Student: The site on our target, an (S)-ureidoglycine aminohydrolase cupin domain-containing protein from flowering plants, mixes greasy side chains with charged ones, mostly along strands. How can a nanobody cover the greasy parts without burying an unpaired charge?

Target: MASSSSSGAGGAIAVERRPPESRLSELRVRSWPKWAGGTGRMPVKYDSRQTCYIVKGRAAVGSPELGVIELVPGDLVVFPKGTRCTWDISVHIDMYYAFDPST

Starting nanobody: QVQLQESGGGLVQAGDSLRLSCAASGRTSDDGAYGWFRQAPGKEREFVAGIYWSGGFTHYADFVKGRFTISRDNVKNTVYLQMNSLKPEDTAVYYCAAREYFIVGFRPSSADYWGQGTQVTVSS

Folding the sequences together gives this model.
Amino acid sequence: MASSSSSGAGGAIAVERRPPESRLSELRVRSWPKWAGGTGRMPVKYDSRQTCYIVKGRAAVGSPELGVIELVPGDLVVFPKGTRCTWDISVHIDMYYAFDPST
Amino acid sequence: QVQLQESGGGLVQAGDSLRLSCAASGRTSDDGAYGWFRQAPGKEREFVAGIYWSGGFTHYADFVKGRFTISRDNVKNTVYLQMNSLKPEDTAVYYCAAREYFIVGFRPSSADYWGQGTQVTVSS
Repeated sequence: MASSSSSGAGGAIAVERRPPESRLSELRVRSWPKWAGGTGRMPVKYDSRQTCYIVKGRAAVGSPELGVIELVPGDLVVFPKGTRCTWDISVHIDMYYAFDPST
Repeated sequence: QVQLQESGGGLVQAGDSLRLSCAASGRTSDDGAYGWFRQAPGKEREFVAGIYWSGGFTHYADFVKGRFTISRDNVKNTVYLQMNSLKPEDTAVYYCAAREYFIVGFRPSSADYWGQGTQVTVSS
């Protein structure tokens, strides 16, 4: 039912822990653009829905409204359009990411 | 409003280095980000490097492979791109861009402000 979320319901970051490889292949995750980031803390605003798959590293993502979500290798995470959060990267992150082209 | 002006482009040989500058007049919010993009003839504009202004956090496109470094000078309100080990494939117009907030995956459609571009040509 999460697929029916409205644009006004931002801030509901969804995490799927260690999805099976069949799901990653179905989404074609490993053909997505790569992103790498060292340690650091930065606010982020999502103008489009973005899906990320964490390959290496560790970060905490959150806001006062959302609490804190820890991201580790094997996490598939979705940031809804309009999400405002802070990334706090504690161990260098390598990940794949994709924007939703329709949003 | 922010206005961006690139400089430092030119014609160089493969293996050479160049440093591009992007002078900003005006300012983004403290949470803003700057980036370099490039556009080769017949291709779409693509991300090269980005920097979170306040914290100095940097990130790079995969093709950079450690050859380019983005940096900033808070006093001069200027962003730099140091390009080393240049290849003919790096030939493009390089654009400075800015946005009000940092984002993972800085794309051309995410930019709030653009410079006019500076040509870099790398001969073999």

Tutor: We can compare each mutant with the incumbent, the best design so far. All structures and binding outcomes here are computed predictions, and none is measured. Numbering is sequential along each chain, not by an antibody scheme.

Student: Binder F57 in CDR2 rests on target W35, G37, G38, M42 and I89. In CDR3, I103 meets target F99, and V104 meets W35, Q50 and M95. Do F57I, I103V and V104F reduce binding?

Tutor: No, predicted binding increases, making this the incumbent. I57 keeps target W35 and M42, while V103 only grazes V44 and K45. F104 retains the backbone hydrogen bond to Q50 and lies against W35, W87 and M95. Its ring plausibly fills this hydrophobic patch better, though no mutation is isolated.

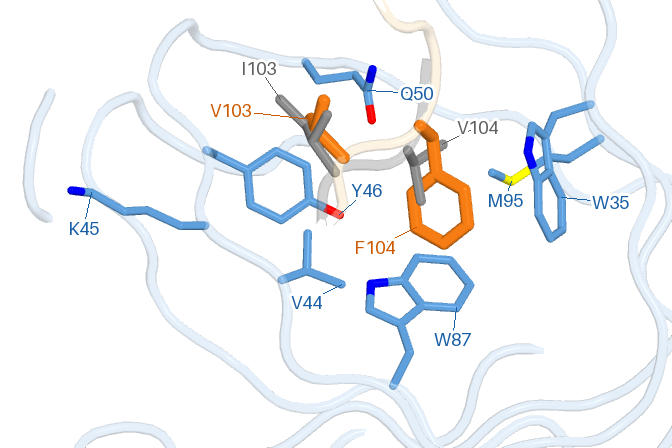
V104F and I103V near target W35, Q50, W87 and M95, with old side chains gray, new ones orange and target residues blue. In every panel, a dashed line is a polar contact in that particular model; only those that persist from model to model count as bonds in the text.

Student: Binder Y52 leans on target M42, and G105 brushes Y97 and F99. What do Y52W and G105L do to affinity?

Tutor: They sharply reduce predicted affinity, and no reliable pose emerges. Both add bulk, so either could crowd the interface.

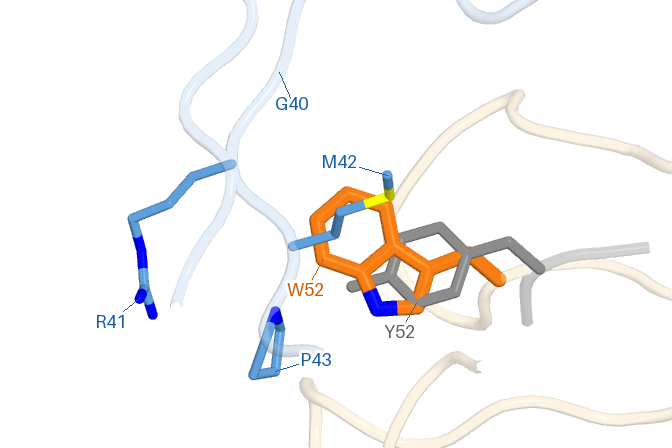
Y52W beside target G40, R41, M42 and P43.

Student: Binder R107, in CDR3, hydrogen-bonds to target S48 and lies against F99. Is R107Y with Y52I, beside target M42, likely to hurt?

Tutor: Yes, badly, in the prediction. I52 still reaches target M42 and Y107 reaches F99, but the S48 bond disappears, which may be part of the cost.

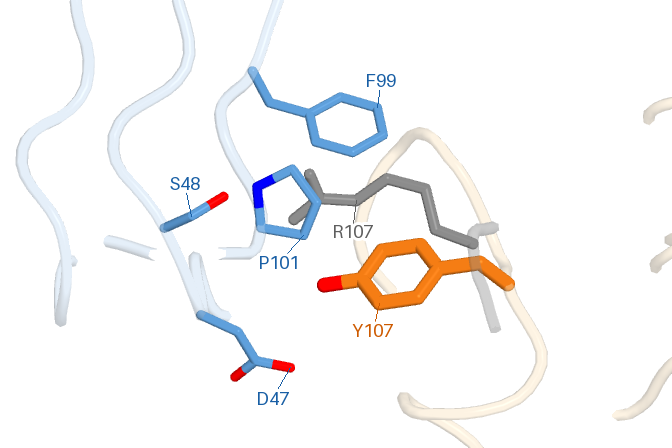
R107Y near target D47, S48 and F99.

Student: What would you expect from G105E alone, where the glycine skims target Y97 and F99?

Tutor: Expect far weaker binding, with no dependable pose. Since the leucine mutant also fares poorly, the position probably lacks room, or needs glycine's backbone flexibility.

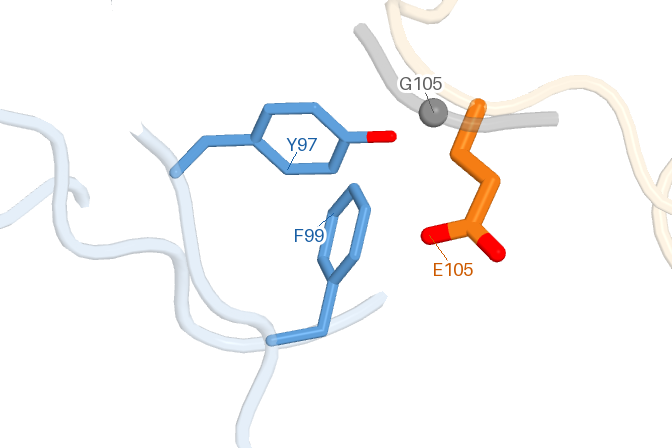
G105E beside target Y97 and F99.

Student: Binder I57 and F102 both touch target W35 and M42, and Y101 touches K45. Describe how the I57V, Y101V, F102L mutant compares with the incumbent.

Tutor: It is predicted to bind much more weakly. V101 keeps target K45, but V57 and L102 both lose W35 while retaining M42. Uncovering that tryptophan is a plausible cause.

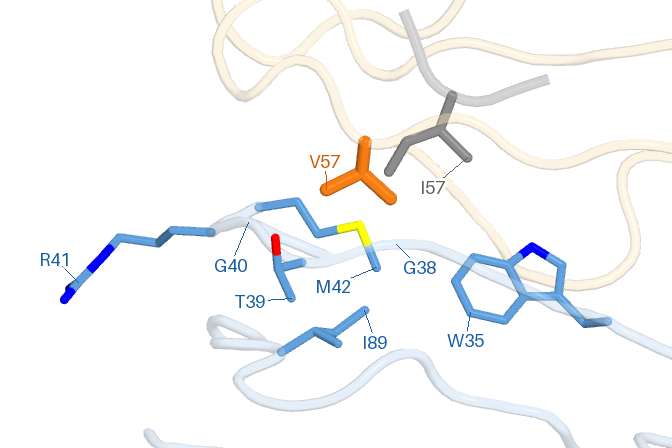
I57V near target W35, G40 and M42.

Student: Binder D31 in CDR1 touches target P43, R99 forms a salt bridge with D47, and Y101 touches K45. With D31A, R99E and Y101Q, does the binder hold on differently?

Tutor: Yes, its modelled grip is far weaker. Q101 stays on target K45, A31 hardly reaches P43, and E99 has no stable partner. Replacing the positive charge facing D47 with a negative one is the likeliest culprit.

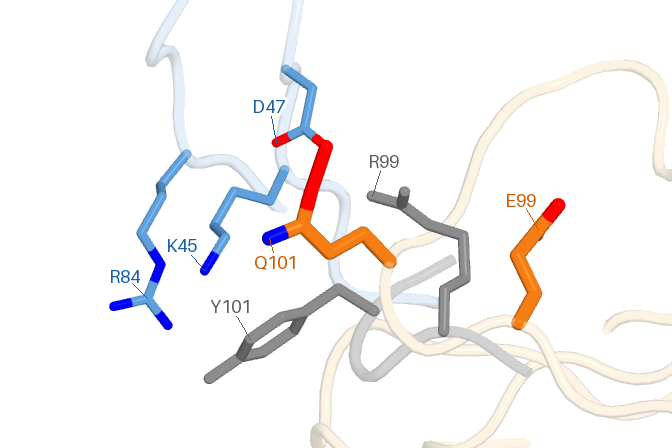
Y101Q and R99E near target K45, D47 and R84.

Student: Binder Y52 sits on target M42, F104 on W35, W87 and M95, and R107 on S48 and F99. Do Y52I, F104I and R107H reduce binding?

Tutor: Yes, predicted binding drops steeply, leaving no trustworthy pose. Losing the ring or the arginine's reach could matter, but we cannot apportion blame.

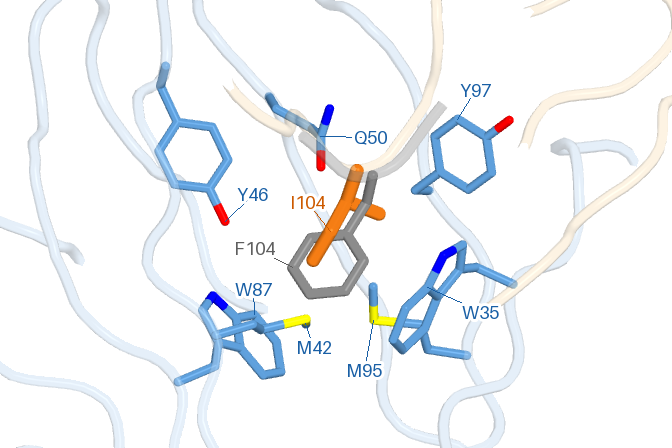
F104I among target W35, Q50, W87 and M95.

Student: What do D31Y, Y52A and R107F do to affinity, given the old contacts with target P43, M42, and S48 plus F99, respectively?

Tutor: Computed affinity falls greatly, and the pose moves. A52 keeps target M42, Y31 only grazes P43, and F107 makes no lasting contact. Phenylalanine's side chain cannot replace arginine's hydrogen bond, which may contribute.

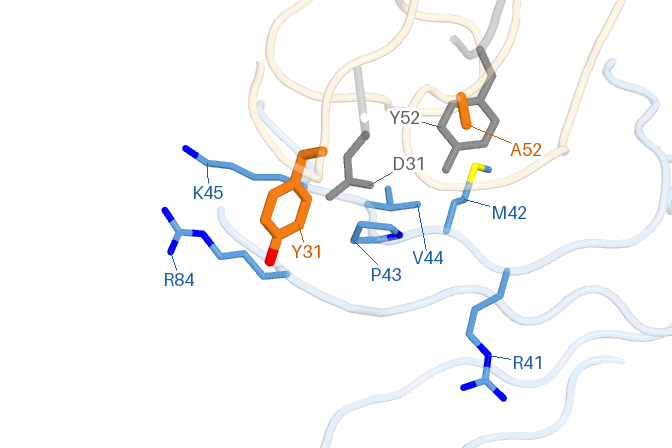
Y52A and D31Y near target M42 and P43.

Student: Binder S29 in CDR1 has no regular target contact, and S110 in CDR3 brushes target D47. Are S29F and S110D likely to hurt?

Tutor: No, they are predicted to help, and this becomes the incumbent. F29 stays off the target, D110 grazes target F99, and binder V103 now packs against F99. The loops may settle differently, but these contacts explain little.

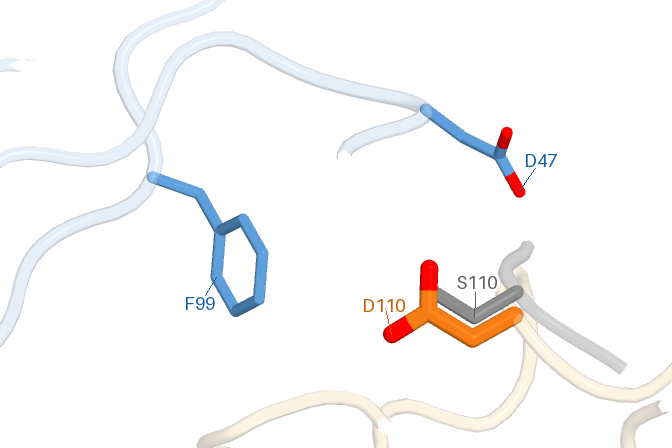
S110D near target D47 and F99.

Student: Binder T28 and G55 make no consistent contact, and T58 skims target A36. What would you expect from T28I, G55S and T58A?

Tutor: Expect roughly unchanged binding, so the incumbent stays. I28 and S55 remain clear of the target, and A58 still skims A36, consistent with peripheral positions.

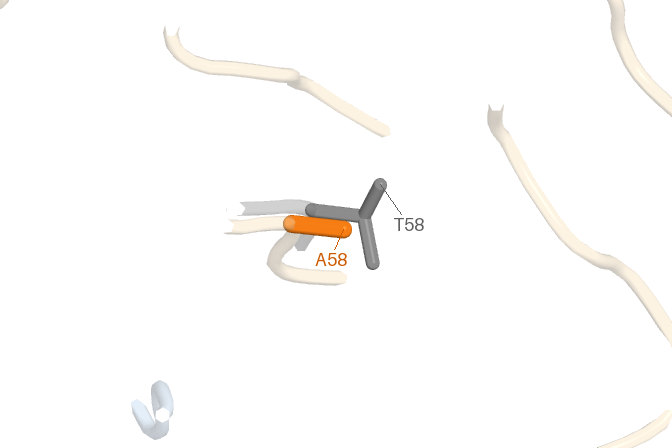
T58A, with no target residue close enough to draw.

Student: Describe how G55S alone, at that noncontacting CDR2 position, compares with the incumbent.

Tutor: It is predicted to bind more weakly. The serine still has no steady partner, so contacts do not explain the loss. Its effect may depend on the surrounding residues.

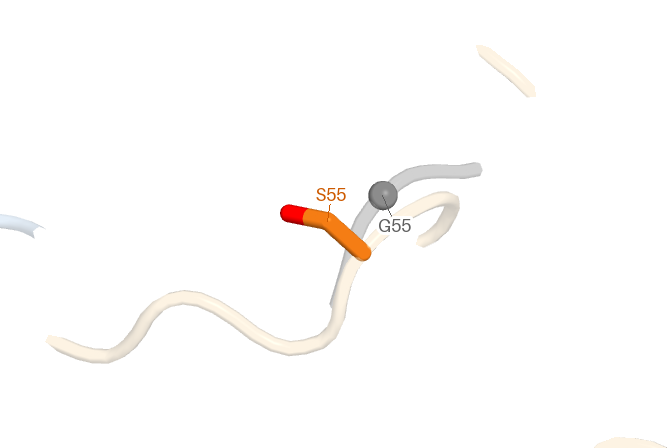
G55S, with no target residue within drawing range.

Student: Binder Y101 touches target K45, while F104 touches W35, V44, W87 and M95. Do Y101F and F104Y change the hold?

Tutor: Yes, the predicted hold weakens greatly. F101 adds target R84, Y104 trades V44 for M42, and binder F102 loses W35. The hydroxyl at 104 may be costly to bury in greasy surroundings.

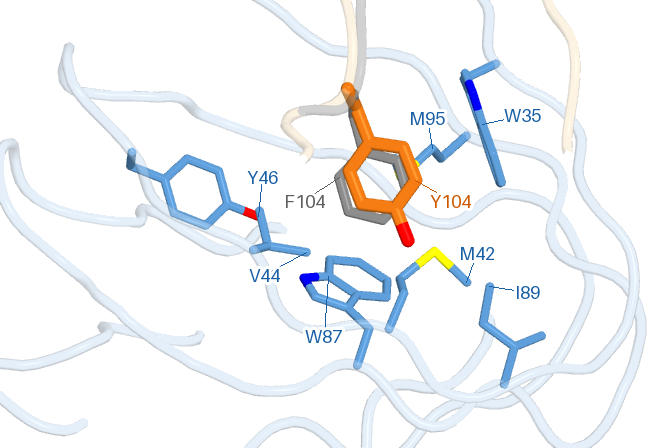
F104Y among target W35, M42, V44, W87 and M95.

Student: Binder G32 in CDR1 has no persistent target contact. Does G32F reduce binding?

Tutor: No, it increases predicted binding and gives a new incumbent. F32 has no persistent contact either, but binder Y101 now touches target P43, and F102 forms a backbone hydrogen bond with P43. Binder R99 also nears the like-charged target K45. The ring may brace CDR3, helping indirectly.

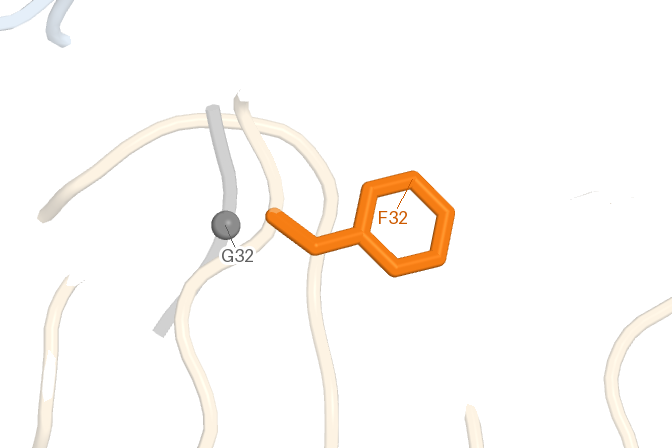
G32F, with no target residue near enough to show.

Student: Binder H59 in CDR2 rests on target W35, and R107 still engages S48 and F99. What do H59D and R107Y do to affinity?

Tutor: They cut predicted affinity severely. Neither new residue keeps a steady contact, and binder W53 displaces Y52 at target M42 and P43. Two anchors seem lost together.

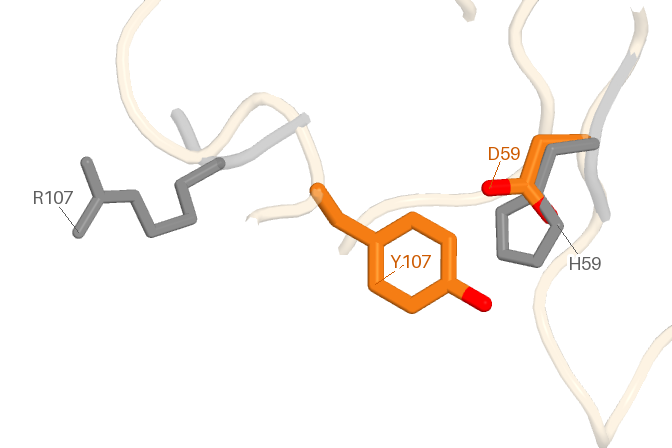
R107Y and H59D, with the old binder laid onto the new pose and no target residue close enough to draw.

Student: Binder F104 now touches target W35, M42, V44, W87 and M95, while D112 in CDR3 has no stable contact. Are F104Y and D112Q likely to hurt?

Tutor: Yes, the predicted loss is large. Q112 stays off the target, and Y104 again loses V44. New hydrogen bonds, from binder H59 to target W35 and from R99 to the K45 backbone, do not rescue it. That reinforces suspicion of the hydroxyl, without isolating it.

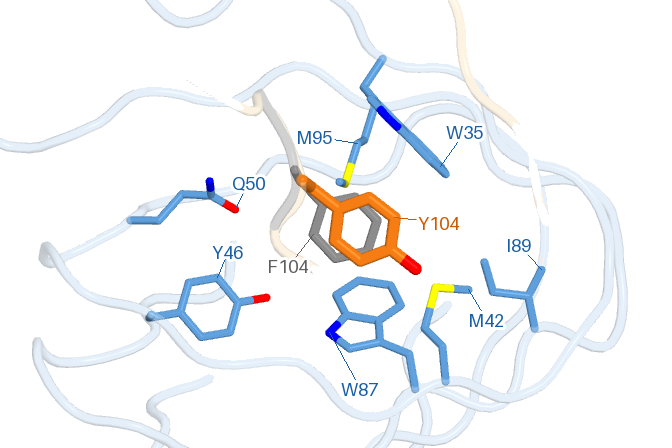
F104Y near target W35, M42, Q50, W87 and M95.

Student: Binder Y52 touches target M42 and P43, G55 has no steady partner, and Y101 lies along P43, V44 and K45. What would you expect from Y52S, G55S and Y101G?

Tutor: Expect stronger binding, so this becomes the incumbent. S52 keeps target M42, S55 now touches G40 and M42, and G101 only grazes P43 and K45. Binder I57 gains target G38 and T39, and binder E100 forms a salt bridge with R84. Removing both rings may let the loops sit closer. G55S is unfavorable alone, and earlier mutants shrinking 52 or 101 fare poorly, so the combination probably matters.

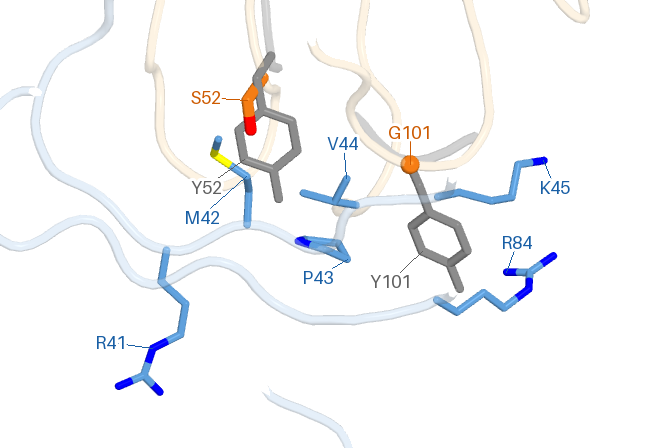
Y101G and Y52S near target M42, P43, K45 and R84.

Student: Which design comes out best overall?

Tutor: That one, carrying S29F, G32F, Y52S, G55S, F57I, Y101G, I103V, V104F and S110D. It is predicted to bind far better than the start, with a confidently modelled interface.

Final nanobody: QVQLQESGGGLVQAGDSLRLSCAASGRTFDDFAYGWFRQAPGKEREFVAGISWSSGITHYADFVKGRFTISRDNVKNTVYLQMNSLKPEDTAVYYCAAREGFVFGFRPSDADYWGQGTQVTVSS

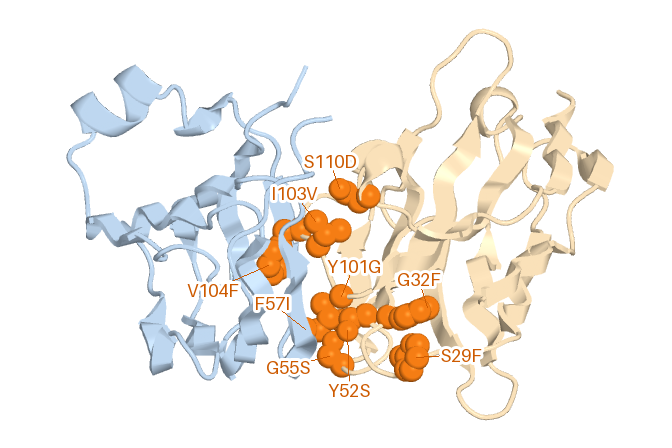
The final complex, with the target pale blue, the binder pale orange and side chains differing from the start as orange spheres.

Student: So what does this target want from a binder?

Tutor: The predictions favor hydrophobic cover for target W35, M42, V44, W87 and M95, supplied by binder F104 and F102, with I57 and H59 also against W35. Backbone hydrogen bonds run from binder F102 to target P43 and K45, and from F104 to Q50. Around that core, they favor binder R99 paired with target D47, E100 with R84, and R107 reaching S48 and F99. They also favor phenylalanine at binder 32, and small residues at 52, 55 and 101 in combination.

They disfavor a side chain at binder 105, tyrosine or isoleucine at 104, charge reversal at 99, and replacing R107. Of those warnings, only glutamate at 105 rests on a lone mutation, and the rest are inferred from combinations.